# Fitting an antibody Fv to the strands and loops of a CopC domain

The site on this CopC domain-containing protein from Alphaproteobacteria posed a problem of mixed chemistry. Its strands and loops interleaved nonpolar, charged and very small residues, so an antibody Fv had to cover greasy surface while compensating any polar group it took away from water.

Target sequence: MKVKLGAGLVTAAFLCMSAGAAFAHSFLVDASPSAKDHVAASPKLVKLRFGGGVEAAYSTIAILGADGKTIVEGAKGAPDKPRELTLDAPDLAAGKYTVKYRVLSSDGHIVEGKYEFTVDAH

Starting Fv: VH: QVQLVQSGAEVKKPGSSVKVSCKASGYTFGNQIINWVRQAPGQGLEYLGIILPKKDFTNYNEKFKGRVTITADKSTSTAYMELSSLRSEDTAVYYCARSPGGGRIHFFIFDVWGQGTMVTVSS VL: DVVMTQSPLSLPVTLGQPASISCRSSQSFLDSEGDTRLYWFQQRPGQSPRRLIYQASNLDSGVPDRFSGSGSGTDFTLKISRVEAEDVGVYYCMQGLQSPPTFGQGTKLEIK

Modelled complex:
């Protein structure tokens, strides 16, 4: 399921910097799973797409459990998709999870945010 | 002339911490990335993390998360790498290296390297 | 982590002869725009590393044209067309495709 462009969880992670919403909307474009998604099964990966090129080697995506502890983190880029980062996910039990990202864009901007998604029982 | 000058060699005991400095000159310090890389004796290179000083942005190799802290002091054009809870396997030469900040896909250029700082961890 | 595997690990070469160093990645570099984040470094004895090649095939400023890089997918090669005495040292490949960036084990080039 495609994420709505500029959905609030990205914006919420940056609200304390400024009026917040404009900054977050201009950088994260799409996510799978997206903010407030309910997915029927554990996703194979988290995929984030940004409005500009990103530097995977200097960037981090993390999946946090409901207790706030990191389950997995990393970031993979693809040479043919310079605006995308992925993180392979382990098997996630039914529950609520947080995706947190700290991303360095190729032009030197910092893109940060977090959002939640839910893995449904069965 | 662009230059990175590192602090001198250190001998440390297991369980202690070390903080290596990297003083930059010949360019605008805050606008470019400082990388930290280490090399155990007779071994290859291993990435530790980065700072982009203007943004106070850091990123670390997860292997060292919780043990490594990278900071910068823009007023002295100096970056620091602190490694805590030292073990004998942390014995290595520690390098700082510059990458151009911003721009294109060339982020990992490592175009200027410090001279290295030998850190020896022994009982 | 992406594992970068170099071969050979030791490379004795006669002066004036060619040398070839292989670097294989545990993950594929899909290159649709020439944006291959694969780099080569040289470390001469007693010195800090020096970048030779960026984006798999582009020579850095001041690097002699007897050096060349090539490859795609998982397989990359650094070649020296005619080895000179100053080429002695250890050569490393590095990937910038994913966090953390990782290096190959190194290939020690020495003159027979």
């Amino acid at each position: 399921m495609k994420v709505k462009l500029g959905a609030g969880l990205v914006t919420a992670a940056f609200l304390c910097m400024s009026a917040g919403a404009a900054f977050a909307h201009s950088f994260l474009v799409d996510a799978s799973p997206s903010a407030k998604d309910h997915v029927a099964a554990s996703p194979k990966l988290v995929k984030l797409r940004f409005g500009g090129g990103v530097e995977a080697a200097y960037s981090t995506i993390a999946i946090l459990g409901a207790d706030g502890k990191t389950i997995v983190e990393g970031a993979k880029g693809a040479p043919d998709k310079p605006r995308e980062l992925t993180l392979d996910a382990p098997d996630l039990a039914a529950g609520k999870y947080t995706v947190k990202y700290r991303v360095l864009s190729s032009d030197g901007h910092i893109v940060e945010g977090k959002y939640e998604f839910t893995v449904d029982a069965h | 002339q662009v230059q990175l000058v590192q602090s001198g060699a250190e001998v440390k005991k297991p369980g202690s911490s070390v903080k290596v400095s990297c003083k930059a000159s010949g360019y605008t310090f805050g606008n470019q990335i400082i990388n930290w890389v280490r090399q155990a004796p007779g071994q290859g290179l291993e990435y530790l993390g980065i700072i982009l000083p203007k943004k106070d942005f850091t990123n670390y190799n997860e292997k060292f998360k919780g043990r490594v802290t990278i900071t910068a002091d823009k007023s002295t054009s100096t970056a620091y790498m602190e490694l805590s809870s030292l073990r004998s396997e942390d014995t290595a030469v520690y390098y700082c290296a510059r990458s151009p900040g911003g721009g294109r896909i060339h982020f990992f250029i490592f175009d200027v390297w410090g001279q290295g700082t030998m850190v020896t961890v022994s009982s | 982590d992406v594992v970068m595997t170099q071969s050979p690990l030791s490379l004795p070469v006669t002066l004036g002869q060619p040398a070839s160093i292989s670097c294989r990645s545990s993950q594929s570099f899909l290159d649709s725009e020439g944006d291959t984040r694969l780099y080569w470094f040289q470390q001469r004895p007693g010195q800090s590393p020096r970048r030779l090649i960026y984006q798999a095939s582009n020579l850095d400023s001041g690097v002699p044209d007897r050096f060349s890089g090539s490859g795609s997918g998982t397989d990359f090669t650094l070649k020296i067309s005619r080895v000179e005495a100053e080429d002695v040292g250890v050569y490393y490949c590095m990937q910038g495709l994913q966090s953390p960036p990782t290096f190959g084990q190194g290939t020690k080039l020495e003159i027979k």

All structures and changes in binding were computed, and none was measured in the lab. Numbering is sequential along each chain. Binder residues are marked VH or VL, and unmarked residues belong to the target. Each mutant was made from, and compared with, the best design so far, called the reference.

## 1. VL S99L

VL S99, in CDR-L3, had no assignable contacts because the starting design lacked a reliable placement on the target. Predicted affinity after the change to leucine turned out lower, and the starting design remained the reference. The mutant could not be placed reliably either, so contacts offered no explanation.

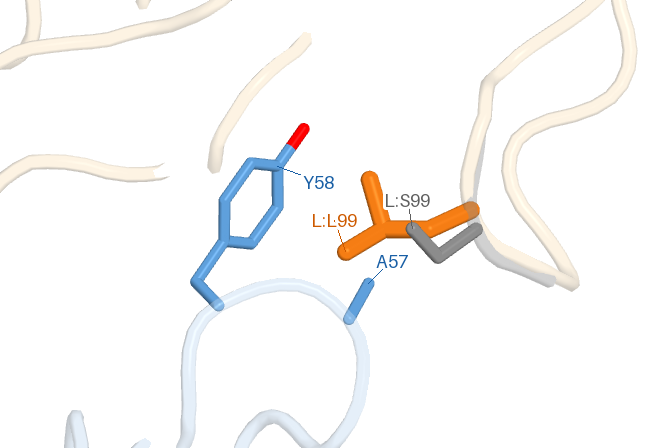
VL S99L with target A57 and Y58, the old binder laid onto the new pose, shows the old side chain in gray, the new in orange and target residues in blue. These views use one predicted model apiece and draw its polar contacts as dashes; only those that persist from model to model count as bonds in the text.

## 2. VH L52F + VL G96T

VH L52 in CDR-H2 and VL G96 in CDR-L3 likewise had no known partners. With phenylalanine and threonine in place, the mutant was predicted to outbind the reference, and both were carried forward.

VH F52 lay against L104 and G108, and VL T96 against A57. A flat ring plausibly suited the surface left open by a glycine beside a leucine, but neither mutation was tested alone.

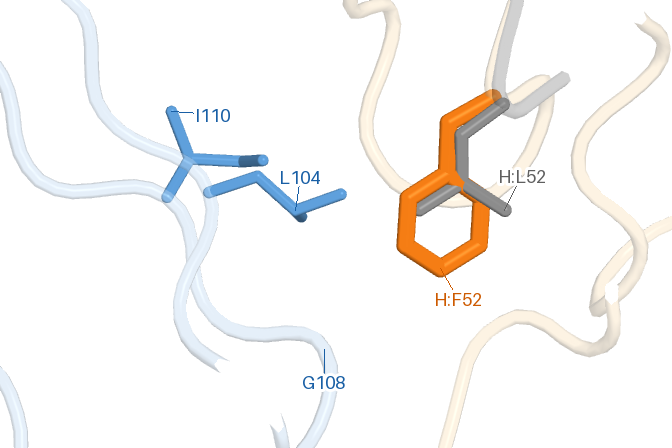
VH L52F is shown with target L104, G108 and I110.

## 3. VH I105Y + VL L97F

VH I105 in CDR-H3 touched E55, L104 and S106, while VL L97 in CDR-L3 covered G77, A78 and P79. They made backbone hydrogen bonds to S106 and G77, respectively. In a word, the prediction for this pair was worse, and the reference stood.

VH Y105 only grazed E55 and S106, VL F97 kept just P79, and VH H106 lost E55. The larger rings may have disturbed both backbone pairings, though their separate effects were unresolved.

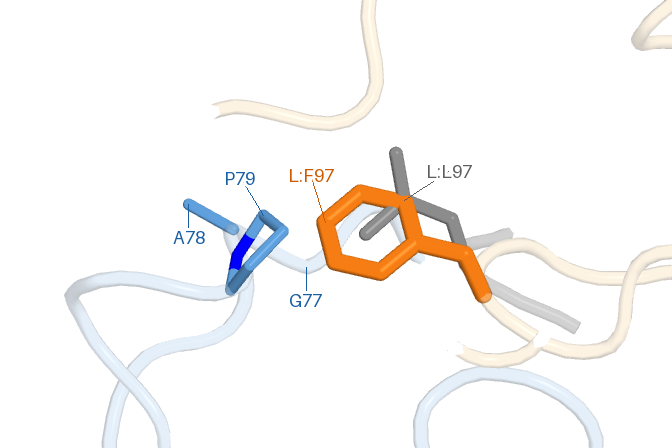
VL L97F is shown with target G77, A78 and P79.

## 4. VH S99D + VH I109Y

In CDR-H3, VH S99 hydrogen-bonded to Y58, and VH I109 brushed E55 and Y58. Aspartate and tyrosine left the Fv binding more tightly in the prediction, and this mutant became the reference.

VH D99 kept the bond to Y58 and also pressed against it. VH Y109 hydrogen-bonded to E55 and nestled against E55, A57 and Y58. Tyrosine offers both a broad face and a hydrogen-bond donor, while aspartate is a good acceptor. Together they apparently outweighed the loss of the VH I105 contacts with E55, L104 and the S106 backbone.

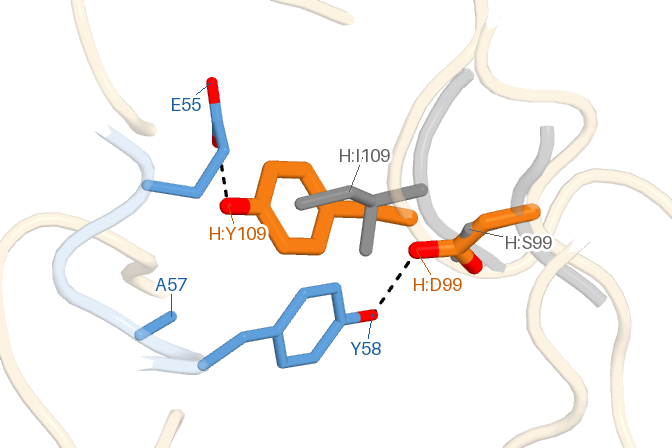
VH S99D + VH I109Y is shown with target E55, A57 and Y58.

## 5. VH F108G + VL F29L

VH F108 in CDR-H3 had no lasting contact with the target, and VL F29 in CDR-L1 just reached P79. Of the reference and this mutant, the better predicted binder was the reference, which was retained.

Neither new residue engaged the target. VH I105 regained E55 and L104, and VL S32 met P82, but VL L30 and VL L97 lost P79, and the latter also lost its backbone bond to G77. Removing the rings may have loosened the loops that presented those residues.

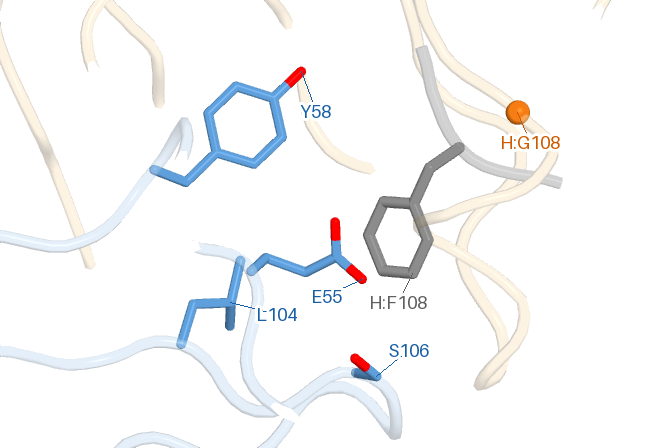
VH F108G is shown with target E55, Y58, L104 and S106.

## 6. VL R37Q

VL R37 in CDR-L1 formed a salt bridge with E55. Computed affinity with glutamine there turned out far lower, so arginine stayed.

The mutant no longer had a dependable binding mode. Glutamine is shorter and neutral, which suggested that pairing a positive charge with E55 anchored the complex.

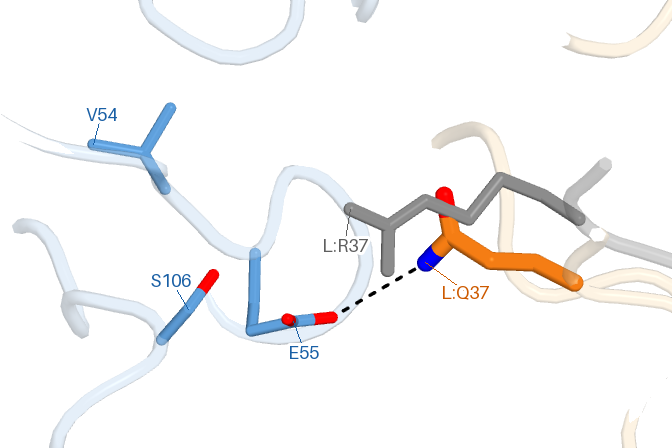
VL R37Q is shown with target V54, E55 and S106.

## 7. VL S99Y

VL S99 now sat against A57 and A75, its backbone hydrogen-bonded to that of A75. With tyrosine in place, the Fv was predicted to fall far short of the reference, and the mutation was dropped.

No trustworthy placement remained. Since leucine had also fared worse here, the likely reason was that such a close backbone approach left room only for a small side chain.

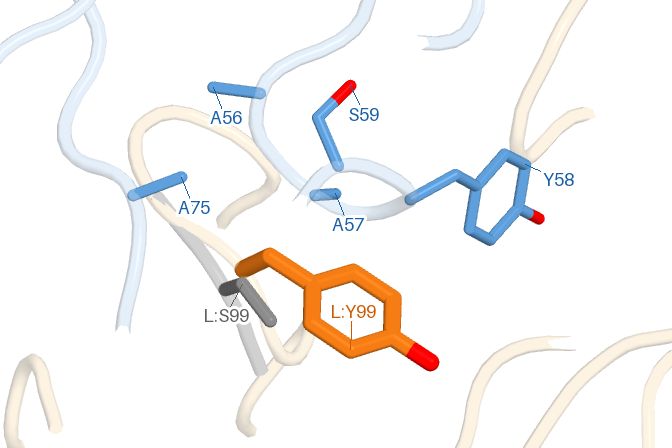
VL S99Y, laid onto the earlier design's pose, is shown with target A56, A57, Y58, S59 and A75.

## 8. VH F57I + VH N59S

In CDR-H2, VH F57 covered R102, L104 and I110. VH N59 leaned on Y58 and hydrogen-bonded to its backbone and to T60. In short, predicted binding with isoleucine and serine was far worse, and neither was kept.

The mutant's position on the target became uncertain. Isoleucine lacks the ring's breadth and serine the amide's reach, so either loss could have been responsible.

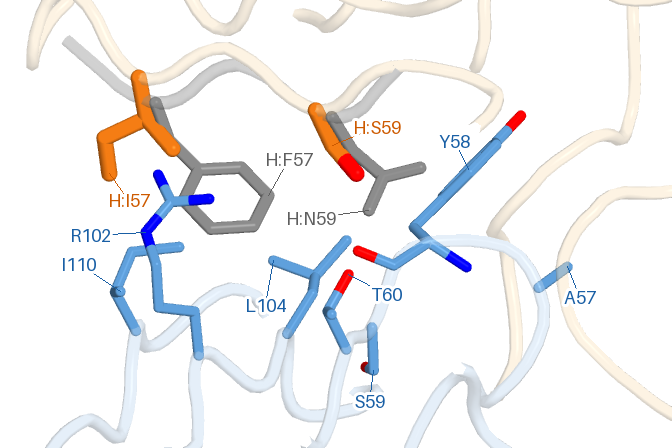
VH F57I + VH N59S, laid onto the earlier design's pose, is shown with target residues including Y58, T60, R102, L104 and I110.

## 9. VH F57S + VL L30H

VH F57 rested on the same strand patch, and VL L30 in CDR-L1 on P79 and D80. Serine and histidine were expected to leave the Fv binding far less tightly, so the reference held.

The Fv shifted. VH S57 touched I110 and hydrogen-bonded to the G108 backbone, while VL H30 found no steady partner. VH K55 moved from I110 to G108 and H109, VH F52 lost L104, and VH N59 no longer leaned on Y58. Removing nonpolar surface from both chains probably cost more than the new contacts repaid.

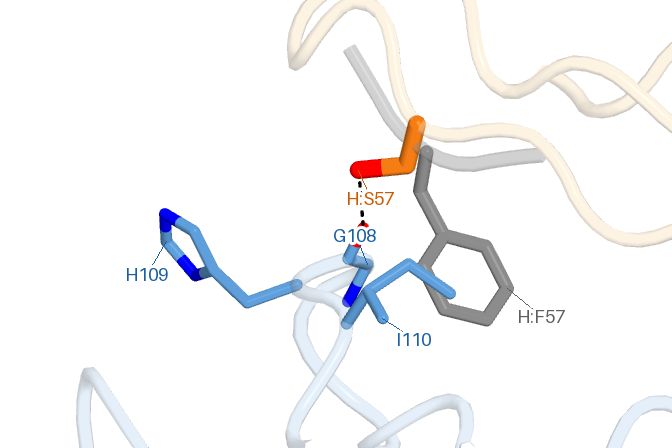
VH F57S is shown with target G108, H109 and I110, the old binder laid onto the new pose.

## 10. VH F108R

VH F108 still had no persistent partner on the target. Between the reference and the arginine mutant, the better predicted binder was the mutant, which became the new reference.

VH R108 made no lasting contact either, but its neighbor VH F107 gained G108, while VH Y109 stopped packing against E55. These changes did not clearly explain the gain. Arginine may have supported a useful CDR-H3 shape in a way that glycine could not.

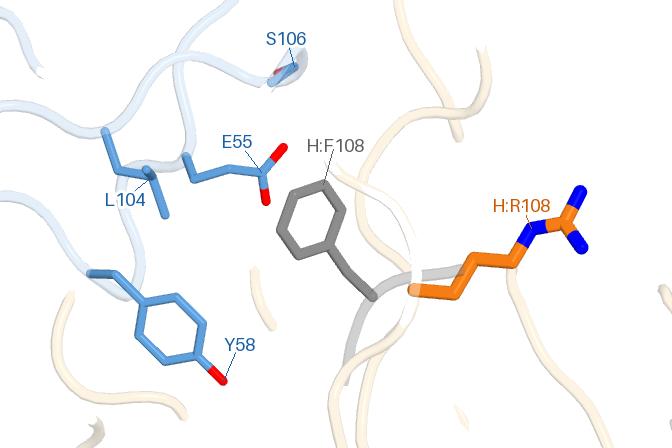
VH F108R is shown with target E55, Y58, L104 and S106.

## 11. VL L97F

In this reference, VL L97 touched only P79. Modelled affinity following the change to phenylalanine turned out higher, and it was carried forward.

VL F97 spread over G77, A78 and P79 and restored the backbone bond to G77. VL L30 paired with the D80 backbone, VL R37 bonded to the V54 backbone, and VH Y109 again packed against E55, although VH N59 lost T60 and VH E62 lost E73. Better backbone alignment was the likely benefit. In mutant 3, with another background and a companion mutation, the same phenylalanine had lacked the G77 bond.

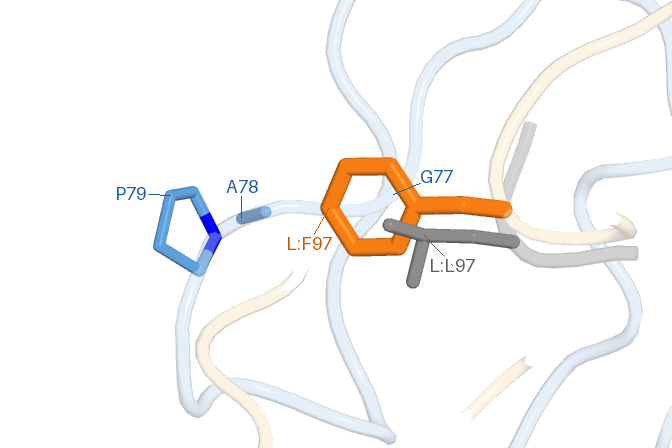
VL L97F is shown with target G77, A78 and P79.

## 12. VH T58R + VH G102T

VH T58 in CDR-H2 hydrogen-bonded through its backbone to R102, and VH G102 in CDR-H3 skimmed S106, D107 and G108. The one-word prediction for the pair was worse, and the reference was kept.

VH R58 preserved the backbone bond, but VH T102 had no stable contact. VH H106, VH F107 and VH Y109 lost packing against S106, G108 and E55, respectively. Replacing a flexible glycine may have reshaped CDR-H3, though a cost from arginine could not be excluded.

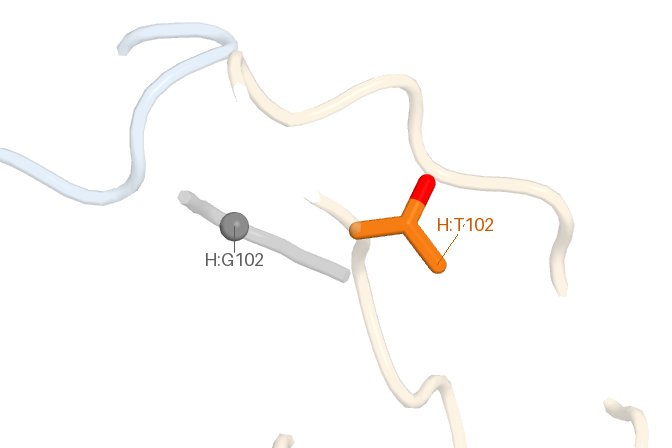
VH G102T is shown with the old binder laid onto the new pose and no target residue near enough to draw.

## 13. VH R104K

VH R104 in CDR-H3 made no consistent contact with the target. Lysine was predicted to leave the Fv binding less tightly, so arginine remained.

VH K104 brushed D107, and VH F107 lost G108. Because the charge was conserved, an indirect effect on loop shape seemed the likelier cause.

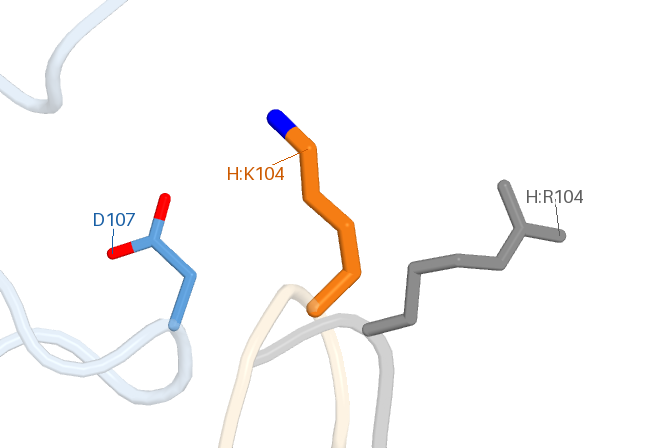
VH R104K is shown with target D107.

## 14. VL Q27K + VL F97H

VL Q27 in CDR-L1 lightly touched K76, while VL F97 covered G77 to P79 and bonded to the G77 backbone. Of the two designs, the better predicted binder was by far the reference, which stayed.

VL K27 put a positive charge close to K76, and VL H97 retained only P79. VH F107 lost G108, VH Y109 its packing against E55, and VL R37 its bond to V54. Charge repulsion and the missing G77 bond could both have contributed.

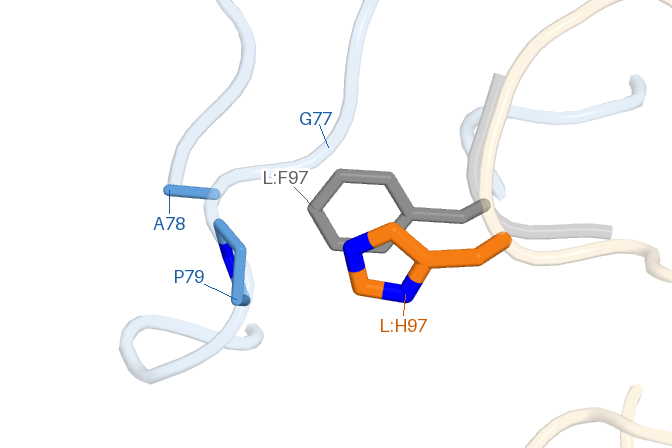
VL F97H is shown with target G77, A78 and P79.

## 15. VL F97Q

VL F97, lying along G77, A78 and P79, was changed to glutamine. Predicted affinity turned out about unchanged, and the reference kept phenylalanine.

VL Q97 touched G77, preserved the backbone pairing and added a side-chain hydrogen bond to that backbone. VL L30 and VL S32 gained packing against D80, as did VH E62 against E73. An aromatic ring thus seemed dispensable: across the mutants at this position, outcomes tracked the G77 backbone bond more closely than side-chain type.

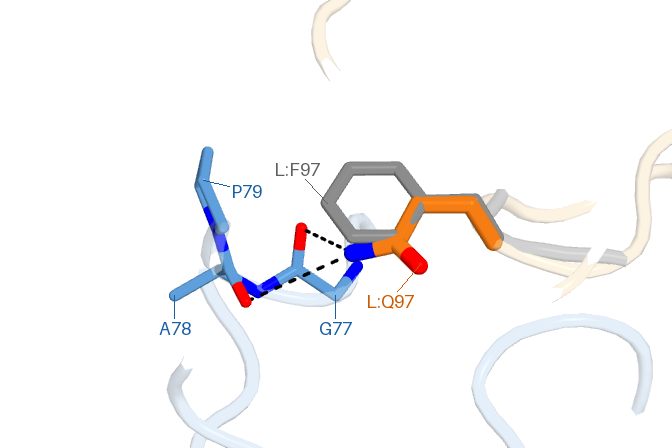
VL F97Q is shown with target G77, A78 and P79.

## 16. VH I33V + VH F57Y

VH I33 in CDR-H1 rested on Y58, and VH F57 on R102, L104 and I110. Computed affinity after both changes came out about the same, and neither was adopted.

VH V33 only grazed Y58 and L104. VH Y57 kept the ring's contacts and added hydrogen bonds to the backbone of Y58 and to R102. Nearby, VH N35 gained packing against Y58 as VH Y47 lost it. An aromatic replacement at VH 57 appeared tolerated, although opposing effects of the two mutations might have cancelled.

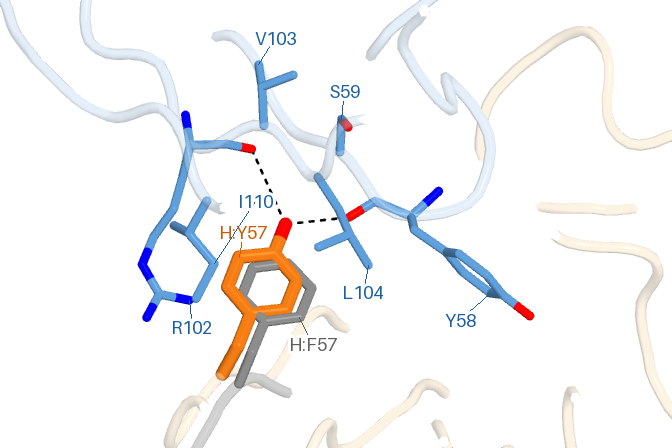
VH F57Y is shown with target Y58, S59, R102, V103, L104 and I110.

## 17. VH I105S + VL Q98D

VH I105 by now only skimmed S106, and VL Q98 in CDR-L3 lay against K76. With serine and aspartate in place, the Fv was predicted to underperform the reference, and both were discarded.

VH S105 brushed E55 and S106. VL D98 stayed against K76, without a salt bridge, and hydrogen-bonded to the G77 backbone. Contacts with T60 and E73 returned, but VH H106 lost S106 and VL R37 lost V54. Those losses may have outweighed the gains, with neither mutation singled out.

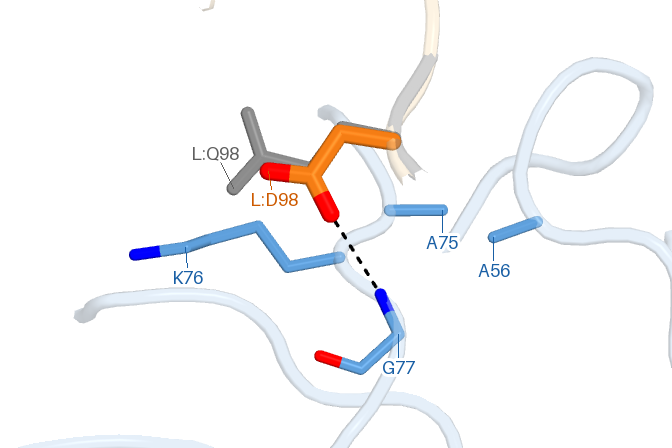
VL Q98D is shown with target A56, A75, K76 and G77.

## The final design and what the target favored

The best design was mutant 11, carrying VH L52F + VH S99D + VH F108R + VH I109Y + VL G96T + VL L97F. It had a confidently modelled interface and was predicted to bind far better than the start.

Final Fv: VH: QVQLVQSGAEVKKPGSSVKVSCKASGYTFGNQIINWVRQAPGQGLEYLGIIFPKKDFTNYNEKFKGRVTITADKSTSTAYMELSSLRSEDTAVYYCARDPGGGRIHFRYFDVWGQGTMVTVSS VL: DVVMTQSPLSLPVTLGQPASISCRSSQSFLDSEGDTRLYWFQQRPGQSPRRLIYQASNLDSGVPDRFSGSGSGTDFTLKISRVEAEDVGVYYCMQTFQSPPTFGQGTKLEIK

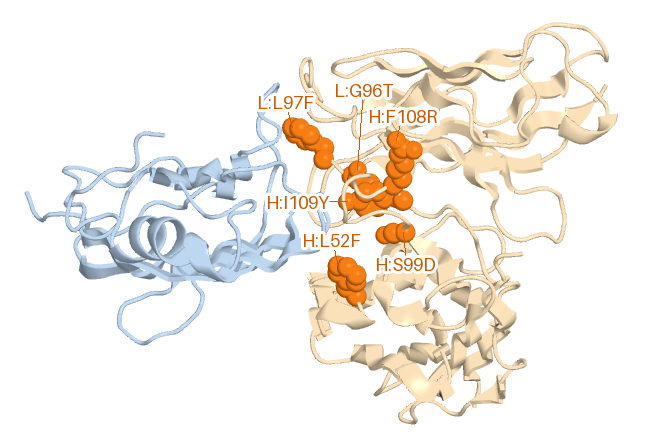
The whole final complex is shown with the target in pale blue, the binder in pale orange and side chains that differ from the start as orange spheres.

On the target's strands, the predictions favored aromatic rings: phenylalanine at VH 52 over L104 and G108, and phenylalanine or tyrosine at VH 57 over R102, L104 and I110. Around Y58 they favored nonpolar walls from VH I33, VH Y47, VH I50 and VH Y109, with hydrogen bonds from VH N35, VH N59 and VH D99. These preferences rested on paired mutations or on modelled contacts alone.

Single mutations gave firmer support for arginine at VL 37 opposite E55, which VH Y109 also bonded, and for a small residue at VL 99. At VL 97, phenylalanine and glutamine both served when the G77 bond held. Backbone pairing ran through the interface, joining VL S99 to A75, VL F97 to G77, VL L30 to D80 and VH F107 to S106. Arginines at VH 104 and VH 108 were preferred despite making no steady contact.

The predictions argued against removing the charge opposite E55 or adding bulk at VL 99. With less certainty about the individual causes, they also disfavored losing the ring at VH 57, placing a positive charge beside K76, and swapping glycine into or out of CDR-H3.